# Fitting an antibody to a death-on-curing family toxin

The surface this antibody covers is mostly loop: a stretch near the target's N-terminus and a glycine-rich segment further along, with a little helix beside them. The target is a death-on-curing family toxin from a type II toxin-antitoxin system in Coriobacteriia.

Target sequence: MIRPIEPLDKETILEIHRRKIAHFGGLDGVRDEGLLEAALAQPWQGFGGTELYPSIEEKAARLGYEVISQHPFADGNKRTGAAVIGVLLRAHGYRFKPRTEEFYDMVYGIADGSKSYDDLVSFVRANALR

Starting antibody Fv: VH: QVQLQQSGAELVRPGTSVKISCKASGYAIRFYWIGWVKQRPGHGLEWIGDIFLFNGNTNYNEKFKGKATLTADTSSSTAYMQLSSLTSEDSAVYFCATGRGGLAYWGQGTTLTVSS VL: DIQMTQSSSSFSVSLGDRTTITCKASEDIDSKVAWFQQKPGNAPRLLISGAGTLQTGVPSRFSGSGSGKDYTLSITSLQTEDVATYYCQQLKRPPSTFGGGTKLEIK

Co-folded model of the target and the binder:
């Protein structure tokens, strides 16, 4: 049986964030609880039995994009957003090993507004391997 | 795979409220939107709204805002629809339904009769 | 809101015949349409999603087609168990809306 795509639960993203802060520094904690909840829910938007982001690539990109762009954490939003993309893809049987410089440029581009969600989805599709 | 079990038929008086339940089960069921559909004889199917079992987020058909209130109990994977200020126009069969890429799974329906 | 119009409310058809049921949207819905079969006393059954994707367990005599505003459900070699009411549903944007239904009857 093919497993359905599962949301990343809040405790998991909080643990990813704590680990990134512990390793790279910065202020711990959630800056805006409502934005964090919205980011976790955004990949699952839909209506009437349909989904806006049906594939795992789209969902991973949506979650990463929201974390990077909406800043739910006090610090480490870029690092955490980048990490959750990989975590979600690996949980669903993919390897995600983009070139470090390219991924860095993508993440910063999302943070400064020069890269879109569509740019991120294309990047994830090009770098997610089964 | 997914199964939806609805609460039983209701006979109620005008001006009252009623709450219909939809207990969902299945693999990863908390990650599904539960939709609600109204069917009156001769009036076809109307989408009322849907609710995400994971966090309780809702989408409503504007026509049913103020009439229908959707809630969920995430621990029991049960969705609820409350219908308020009931009139004879609310007499119908109400279905819950869910799926990915379409409404593939339906409850058995709950008949509501609003009678003076 | 997007209106979904099923031009015929009922058809009388002979067993074994081919029949088509049409559904017209008030605007382009980009093939975001589903088709349902409903028999009295039962919940609707999803037959087709995405205009043409046949659901598991649905007989191959059912098919869907169309684009833009105009969509059809086709049944080849009509069987007695196909006597039912058929609904289309648009999934392009909220609120999701259904057609008024088309009832198939046997001559």
């Amino acid at each position: 049986m093919i497993r359905p795509i599962e949301p990343l639960d809040k405790e998991t993203i909080l643990e990813i964030h704590r680990r990134k802060i512990a390793h790279f520094g910065g202020l711990d904690g959630v800056r805006d609880e409502g934005l964090l909840e919205a980011a976790l829910a955004q990949p699952w938007q839909g209506f009437g039995g349909t989904e806006l982001y049906p594939s795992i690539e789209e969902k991973a990109a949506r979650l990463g994009y929201e974390v990077i762009s909406q800043h739910p954490f006090a610090d480490g939003n870029k690092r955490t957003g980048a990490a959750v993309i990989g975590v979600l893809l690996r949980a669903h049987g993919y390897r995600f090993k983009p070139r470090t410089e390219e991924f860095y440029d993508m993440v910063y581009g999302i943070a400064d507004g020069s890269k879109s969600y569509d740019d991120l989805v294309s990047f994830v599709r090009a770098n997610a391997l089964r | 795979q997914v199964q939806l079990q609805q609460s039983g038929a209701e006979l109620v008086r005008p001006g009252t409220s009623v709450k219909i339940s939809c207990k969902a089960s299945g693999y990863a069921i908390r990650f599904y939107w539960i939709g609600w559909v109204k069917q009156r004889p001769g009036h076809g199917l109307e989408w009322i709204g849907d609710i995400f079992l994971f966090n309780g987020n809702t989408n409503y058909n504007e026509k049913f805002k103020g009439k229908a209130t959707l809630t969920a109990d995430t621990s029991s994977s049960t969705a609820y629809m409350q219908l308020s200020s009931l009139t004879s126009e609310d007499s119908a069969v109400y279905f819950c339904a869910t799926g990915r890429g379409g409404l593939a799974y339906w409850g058995q329906g709950t008949t509501l009769t609003v009678s003076s | 809101d997007i209106q979904m119009t099923q031009s015929s409310s009922s058809f009388s058809v002979s067993l074994g015949d081919r029949t088509t049921i049409t559904c017209k949207a008030s605007e382009d819905i980009d093939s975001k349409v589903a088709w349902f079969q409903q028999k009295p006393g039962n919940a609707p059954r999803l037959l087709i999603s995405g205009a043409g994707t046949l659901q598991t367990g649905v007989p191959s005599r059912f098919s869907g087609s169309g684009s833009g505003k105009d969509y059809t459900l086709s049944i080849t070699s009509l069987q007695t168990e196909d006597v039912a009411t058929y609904y289309c549903q648009q999934l392009k944007r909220p609120p999701s809306t259904f057609g008024g239904g088309t009832k198939l009857e046997i001559k």

All structures and binding outcomes here are computed predictions, not measurements. Binder residues are marked HC (heavy chain) or LC (light chain) and numbered sequentially along each chain; unmarked residues are the target's. Each variant is made from, and compared with, the best design so far, called the parent.

## 1. What does LC p.Leu91Tyr do?

The variant is predicted to bind more weakly. In the parent, LC Leu91 of CDR-L3 rests against Gly48 and Thr50. With tyrosine there, no reliable pose emerges, so the new contacts are unknown. A rigid ring may be too bulky this close to the target's loop.

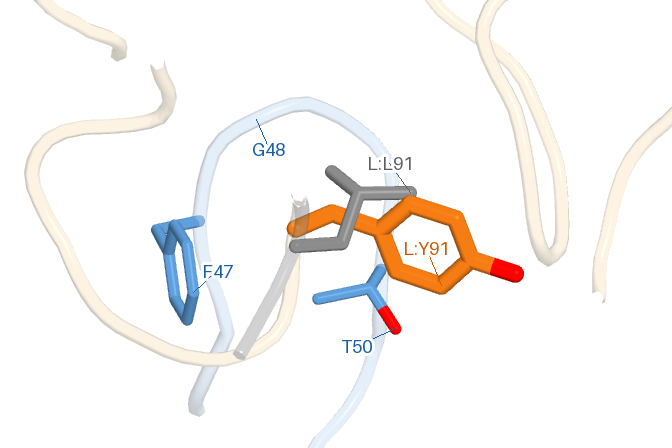
LC p.Leu91Tyr is overlaid on the parent's pose near Phe47, Gly48 and Thr50, with the old side chain gray, the new one orange and target residues blue. These views use one predicted model apiece and draw its polar contacts as dashes; the discussion ignores those that don't recur across predictions.

## 2. What happens with HC p.Phe31Arg and LC p.Leu91Ile?

Computed binding stays about level, and the parent is kept. HC Arg31 in CDR-H1 still lies against Pro7 and adds a salt bridge to Glu6, while LC Ile91 keeps Thr50 but loses Gly48. Elsewhere, HC Phe54 reaches Pro7 and HC Arg100 leaves Glu51. Gains and losses may cancel, though the two edits cannot be judged separately.

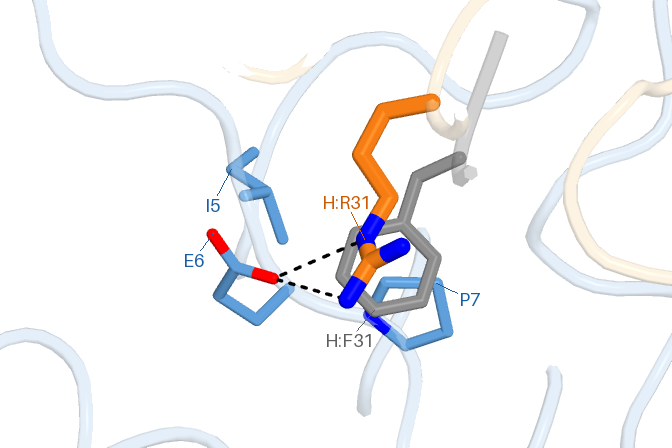
HC p.Phe31Arg is shown with Ile5, Glu6 and Pro7.

## 3. How does HC p.Leu103Tyr fare?

It is predicted to bind far more tightly and becomes the parent. This CDR-H3 position touches Gly48 and Gly49 both before and after, so the contact partners do not explain the gain. Glycines leave their backbone exposed, and a flat aromatic ring plausibly covers it better than branched leucine does.

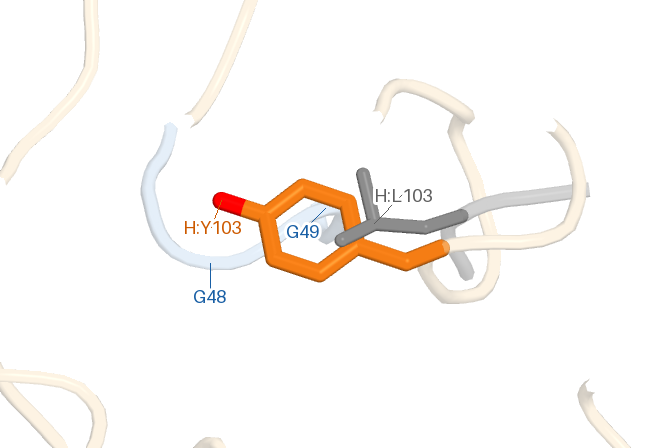
HC p.Leu103Tyr is shown with Gly48 and Gly49.

## 4. What is the effect of LC p.Ser96Lys?

Computed binding goes down sharply. Small LC Ser96 in CDR-L3 sits against Phe47, whereas the lysine variant has no dependable pose. A long, charged side chain probably finds neither room nor a partner beside that hydrophobic ring.

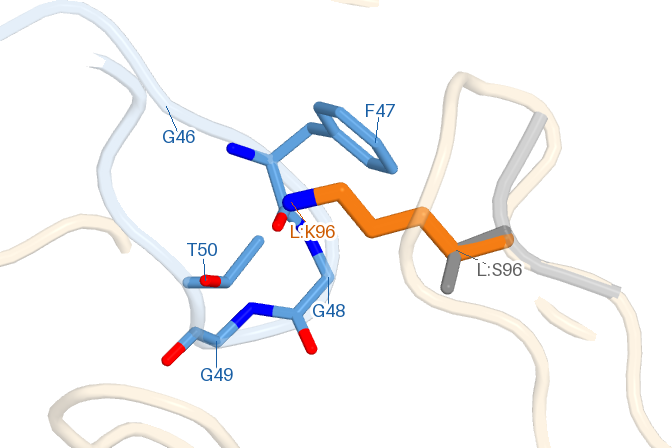
LC p.Ser96Lys is overlaid on the parent's pose beside the loop from Gly46 to Thr50.

## 5. What do HC p.Arg100Lys and HC p.Gly102Asn do together?

This CDR-H3 pair ranks worse. HC Arg100 lay against Trp44 and Glu51, but the lysine touches Pro4 instead. HC Asn102 keeps the backbone hydrogen bond that glycine made to Gly49. Further off, HC Tyr27 switches its hydrogen bond from Glu6 to Arg3, and HC Phe31 loses Trp44. Either edit could be behind this rearrangement.

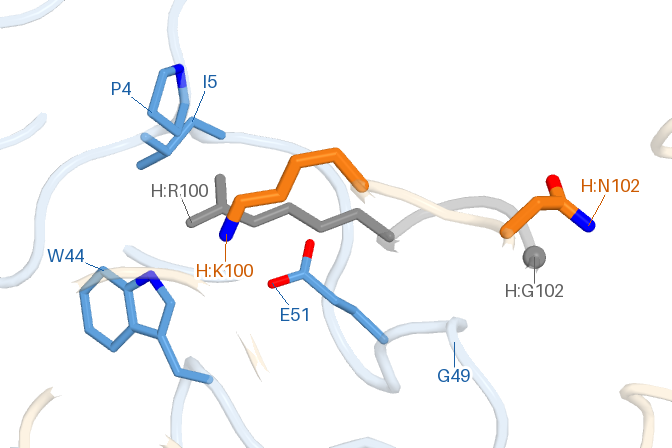
HC p.Arg100Lys and HC p.Gly102Asn are shown with Pro4, Ile5, Trp44, Gly49 and Glu51.

## 6. What about HC p.Arg100Ser?

The ranking hardly moves, and the parent stays. Serine gives up arginine's packing on Trp44 and only grazes Glu51 and a few other residues. HC Tyr27 loses its bond to Glu6 and HC Phe31 leaves Trp44, but HC Ala28 and HC Phe31 pick up contacts near the N-terminus. The arginine therefore seems dispensable, perhaps because CDR-H1 can compensate.

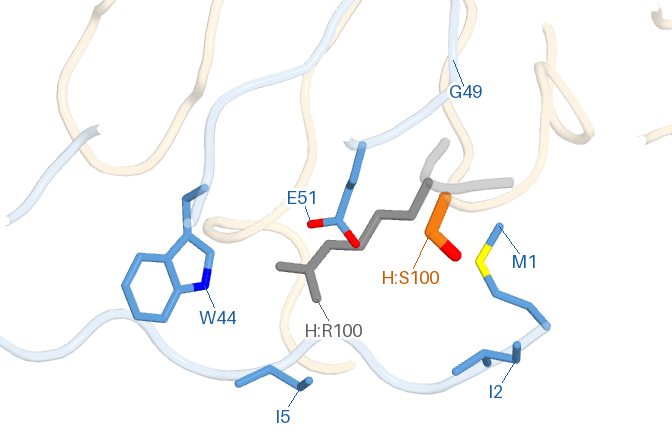
HC p.Arg100Ser is shown with nearby target residues, including Ile2, Trp44, Gly49 and Glu51.

## 7. How does the design respond to HC p.Gly99His with HC p.Tyr103Asn?

Predicted binding is much weaker. HC Gly99 in CDR-H3 only brushed Gly49; histidine hydrogen-bonds to the Trp44 backbone and presses on Trp44, Thr50 and Glu51. HC Asn103, however, makes no lasting contact where tyrosine covered Gly48 and Gly49. The pose shifts, and HC Phe31 and HC Phe52 both lose Trp44. Added bulk, the missing ring or both may be responsible.

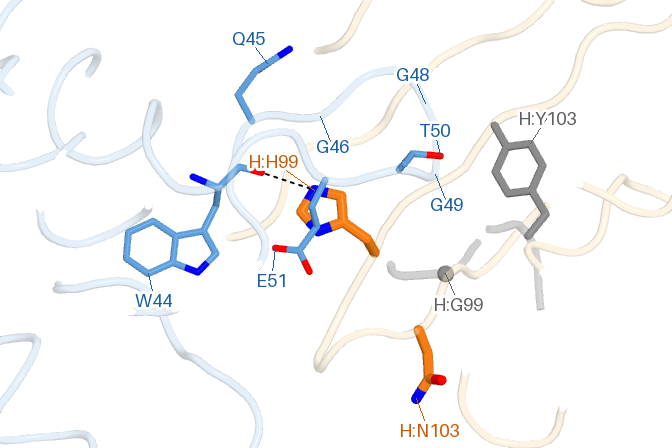
HC p.Gly99His and HC p.Tyr103Asn are shown with the target loop spanning Trp44 to Glu51.

## 8. What follows from HC p.Asp50Asn?

The variant ranks far worse. HC Asp50 in CDR-H2 hydrogen-bonds to the Gly48 backbone, and with asparagine the complex cannot be placed with confidence. The two side chains are nearly the same size, which suggests that the carboxylate itself matters, probably as a strong acceptor for a backbone NH.

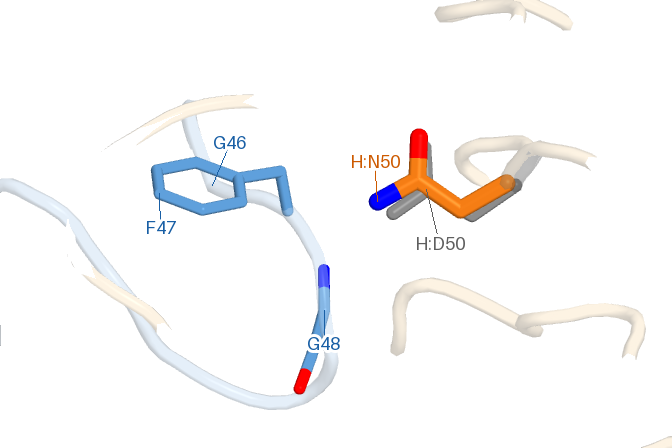
HC p.Asp50Asn is overlaid on the parent's pose near Gly46, Phe47 and Gly48.

## 9. What does HC p.Gly99Ala change?

Computed binding drops steeply. Alanine packs against Gly49 and Thr50, where glycine made only glancing contact with Gly49, but the pose moves. HC Gly101 and HC Gly102 lose their backbone hydrogen bonds to Gly49, and HC Phe52 loses Trp44. Even a methyl group appears enough to pry the two loops out of register.

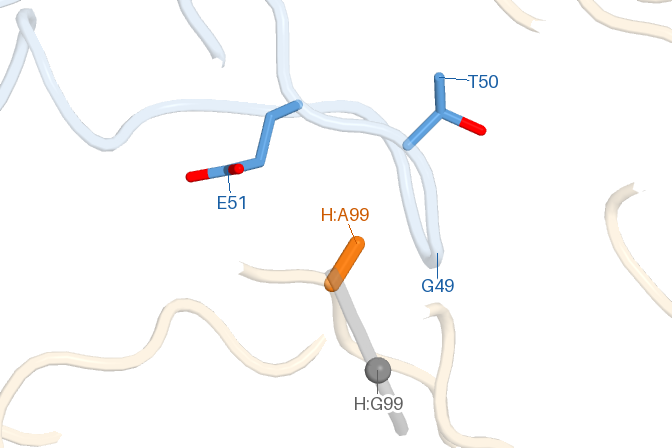
HC p.Gly99Ala is shown with Gly49, Thr50 and Glu51.

## 10. How does HC p.Gly99Ile compare with the parent?

It is predicted to bind far more weakly. Glycine's light touch on Gly49 gives way to a variant with no trustworthy pose. Together with the alanine and histidine variants, this suggests that the position needs glycine's tiny size or its backbone freedom.

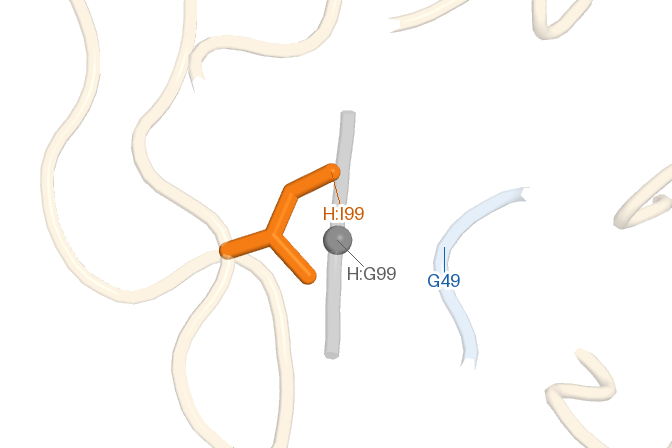
HC p.Gly99Ile is shown with Gly49.

## 11. What comes of HC p.Tyr103Lys?

This variant ranks much worse. Lysine holds no stable contact with the target, leaving behind tyrosine's packing on Gly48 and Gly49. The pose shifts, and new contacts with Trp44 and Phe47 do not make up for the changes. A flexible, charged chain seems a poor substitute for a ring lying on bare backbone.

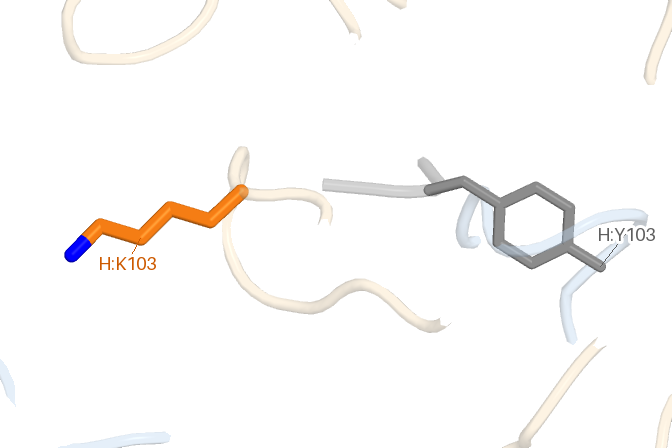
For HC p.Tyr103Lys, the parent is overlaid on the new pose, with no target residue near enough to draw.

## 12. What does HC p.Gly102Phe do?

Computed binding falls a long way. HC Gly102 bonds to Gly49 from backbone to backbone, and the phenylalanine variant yields no convincing pose. Asparagine preserved that bond in variant 5, so some side chain can fit, but a large ring probably obstructs the close approach.

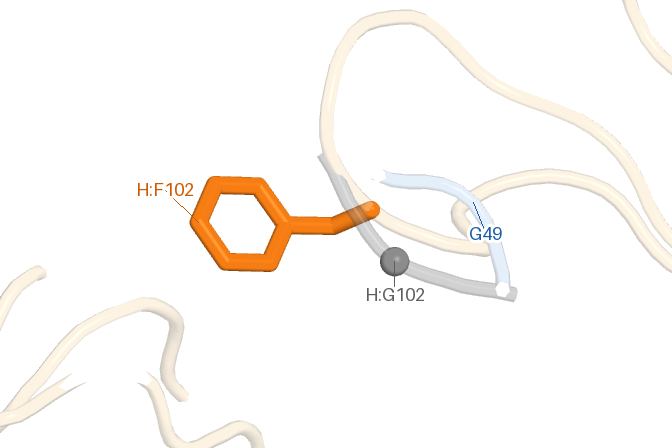
HC p.Gly102Phe is shown with Gly49.

## 13. What happens with HC p.Ala28Leu and LC p.Leu91Gly?

The pair is predicted to bind more tightly, and both edits pass into the new parent. HC Ala28 in CDR-H1 had no consistent contact, whereas leucine reaches Glu6 and Pro7. LC Gly91 gives up leucine's packing on Gly48 and Thr50 and just skims Phe47 and Thr50. The gain could come from added nonpolar contact, relieved crowding or both.

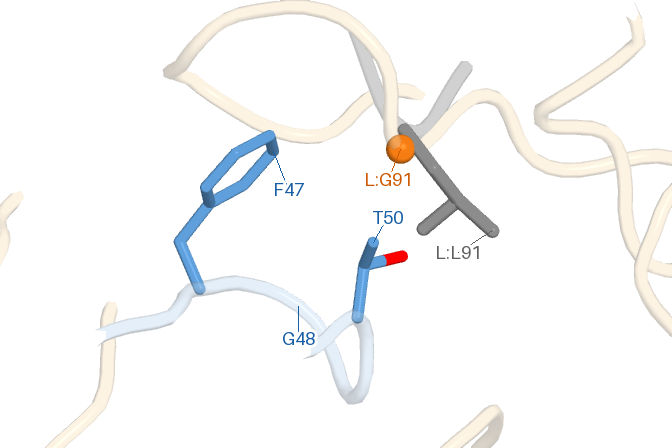
LC p.Leu91Gly is shown with Phe47, Gly48 and Thr50.

## 14. How do HC p.Phe31Met and LC p.Pro94Asn fare?

Together they rank far worse. HC Phe31 spanned Pro7 and Trp44, but methionine keeps only Pro7. LC Asn94 in CDR-L3 still touches Phe47, as proline did. HC Leu28 slips from Glu6 and Pro7 to Pro4, and HC Tyr27 loses its bond to Glu6. Losing an aromatic ring or proline's rigidity could each be costly; this variant cannot separate them.

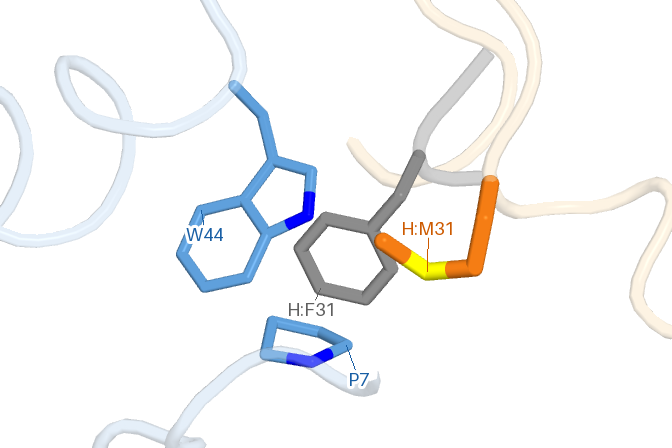
HC p.Phe31Met is shown with Pro7 and Trp44.

## 15. What is the result of HC p.Trp33Ser with HC p.Arg100Leu?

Predicted binding goes down greatly. HC Trp33 in CDR-H1 hydrogen-bonded to the Trp44 backbone and lay against Gln45, while serine merely grazes Gly46. HC Leu100 keeps Trp44 but loses arginine's contact with Glu51 and its bond to the Ile5 backbone. Since an earlier parent tolerated serine at HC position 100, the lost tryptophan is the likelier cause, though it is not isolated here.

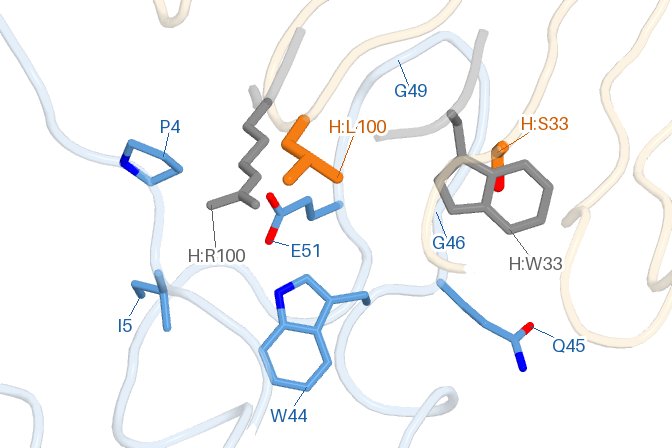
HC p.Trp33Ser and HC p.Arg100Leu are shown with target residues including Ile5, Trp44, Gln45, Gly46 and Glu51.

## 16. What does HC p.Trp33Asn do?

The variant is predicted to bind more weakly. Asparagine retains the hydrogen bond to the Trp44 backbone but not the packing on Gln45, which HC Phe52 now touches. HC Asn59 also loses its bond to Gly46, and HC Leu28 leaves Glu6. Tryptophan seems to contribute through its broad ring as well as its hydrogen bond.

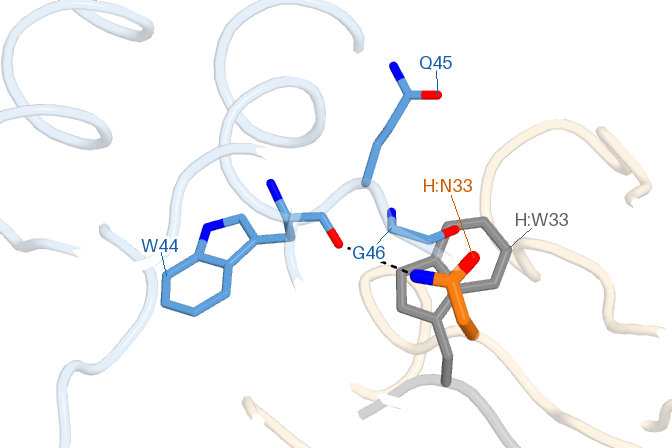
HC p.Trp33Asn is shown with Trp44, Gln45 and Gly46.

## 17. What is the effect of HC p.Phe31Trp?

Computed binding goes up, and the edit is kept. Tryptophan holds phenylalanine's contacts with Pro7 and Trp44 and extends to Leu40 in the helix. The larger ring likely fills more of the hydrophobic patch that these residues form.

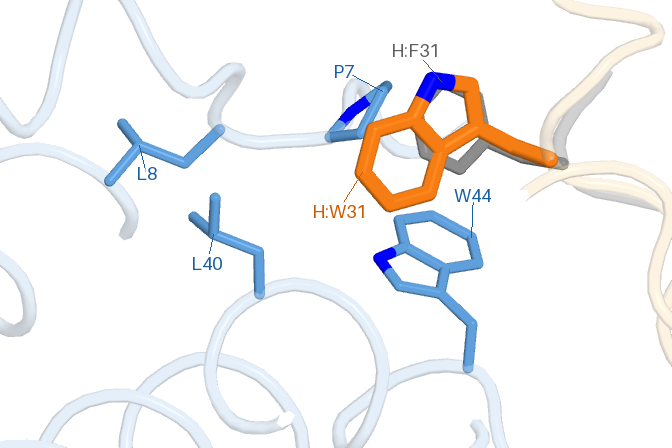
HC p.Phe31Trp is shown with Pro7, Leu8, Leu40 and Trp44.

## The resulting design

Variant 17 is the best overall. It carries HC p.Ala28Leu, HC p.Phe31Trp, HC p.Leu103Tyr and LC p.Leu91Gly, ranks far better than the start, and has a confidently predicted interface.

Final sequence: VH: QVQLQQSGAELVRPGTSVKISCKASGYLIRWYWIGWVKQRPGHGLEWIGDIFLFNGNTNYNEKFKGKATLTADTSSSTAYMQLSSLTSEDSAVYFCATGRGGYAYWGQGTTLTVSS VL: DIQMTQSSSSFSVSLGDRTTITCKASEDIDSKVAWFQQKPGNAPRLLISGAGTLQTGVPSRFSGSGSGKDYTLSITSLQTEDVATYYCQQGKRPPSTFGGGTKLEIK

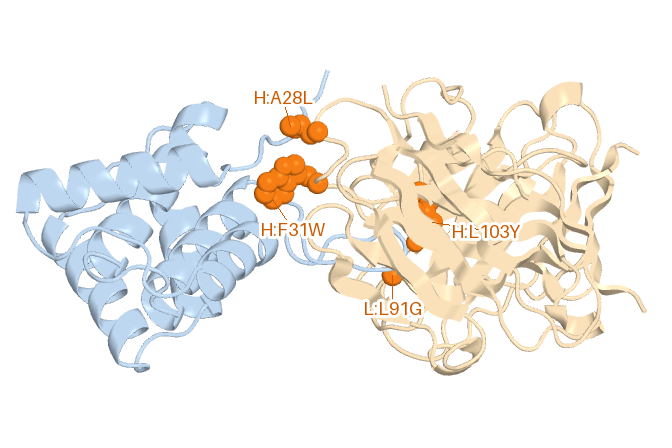
The whole final complex shows the target in pale blue, the binder in pale orange and the side chains changed from the start as orange spheres.

## What this target wants from a binder

The predictions favor a close fit around the backbone of the loop from Trp44 to Gly49. HC Trp33, HC Asn59, HC Asp50 and LC Gln89 hydrogen-bond to it through their side chains, and HC Gly101 and HC Gly102 through their own backbone. The favored choices are aspartate at HC position 50, glycine at HC positions 99 and 102, and tyrosine at HC position 103 to cover Gly48 and Gly49.

Beside that loop, the predictions favor large nonpolar surfaces: HC Trp31 across Pro7, Leu40 and Trp44, and HC Trp33 against Gln45. Compact LC Pro94 and LC Ser96 sit against Phe47. HC Leu28 and LC Gly91 are supported only as a pair, and HC position 100 appears more forgiving.

The predictions argue against any side chain at HC position 99, bulky rings at HC position 102 or LC position 91, lysine at HC position 103 or LC position 96, and replacing HC Asp50 or HC Trp33 with asparagine. A new contact seems to help only when the fit around the glycine-rich loop survives.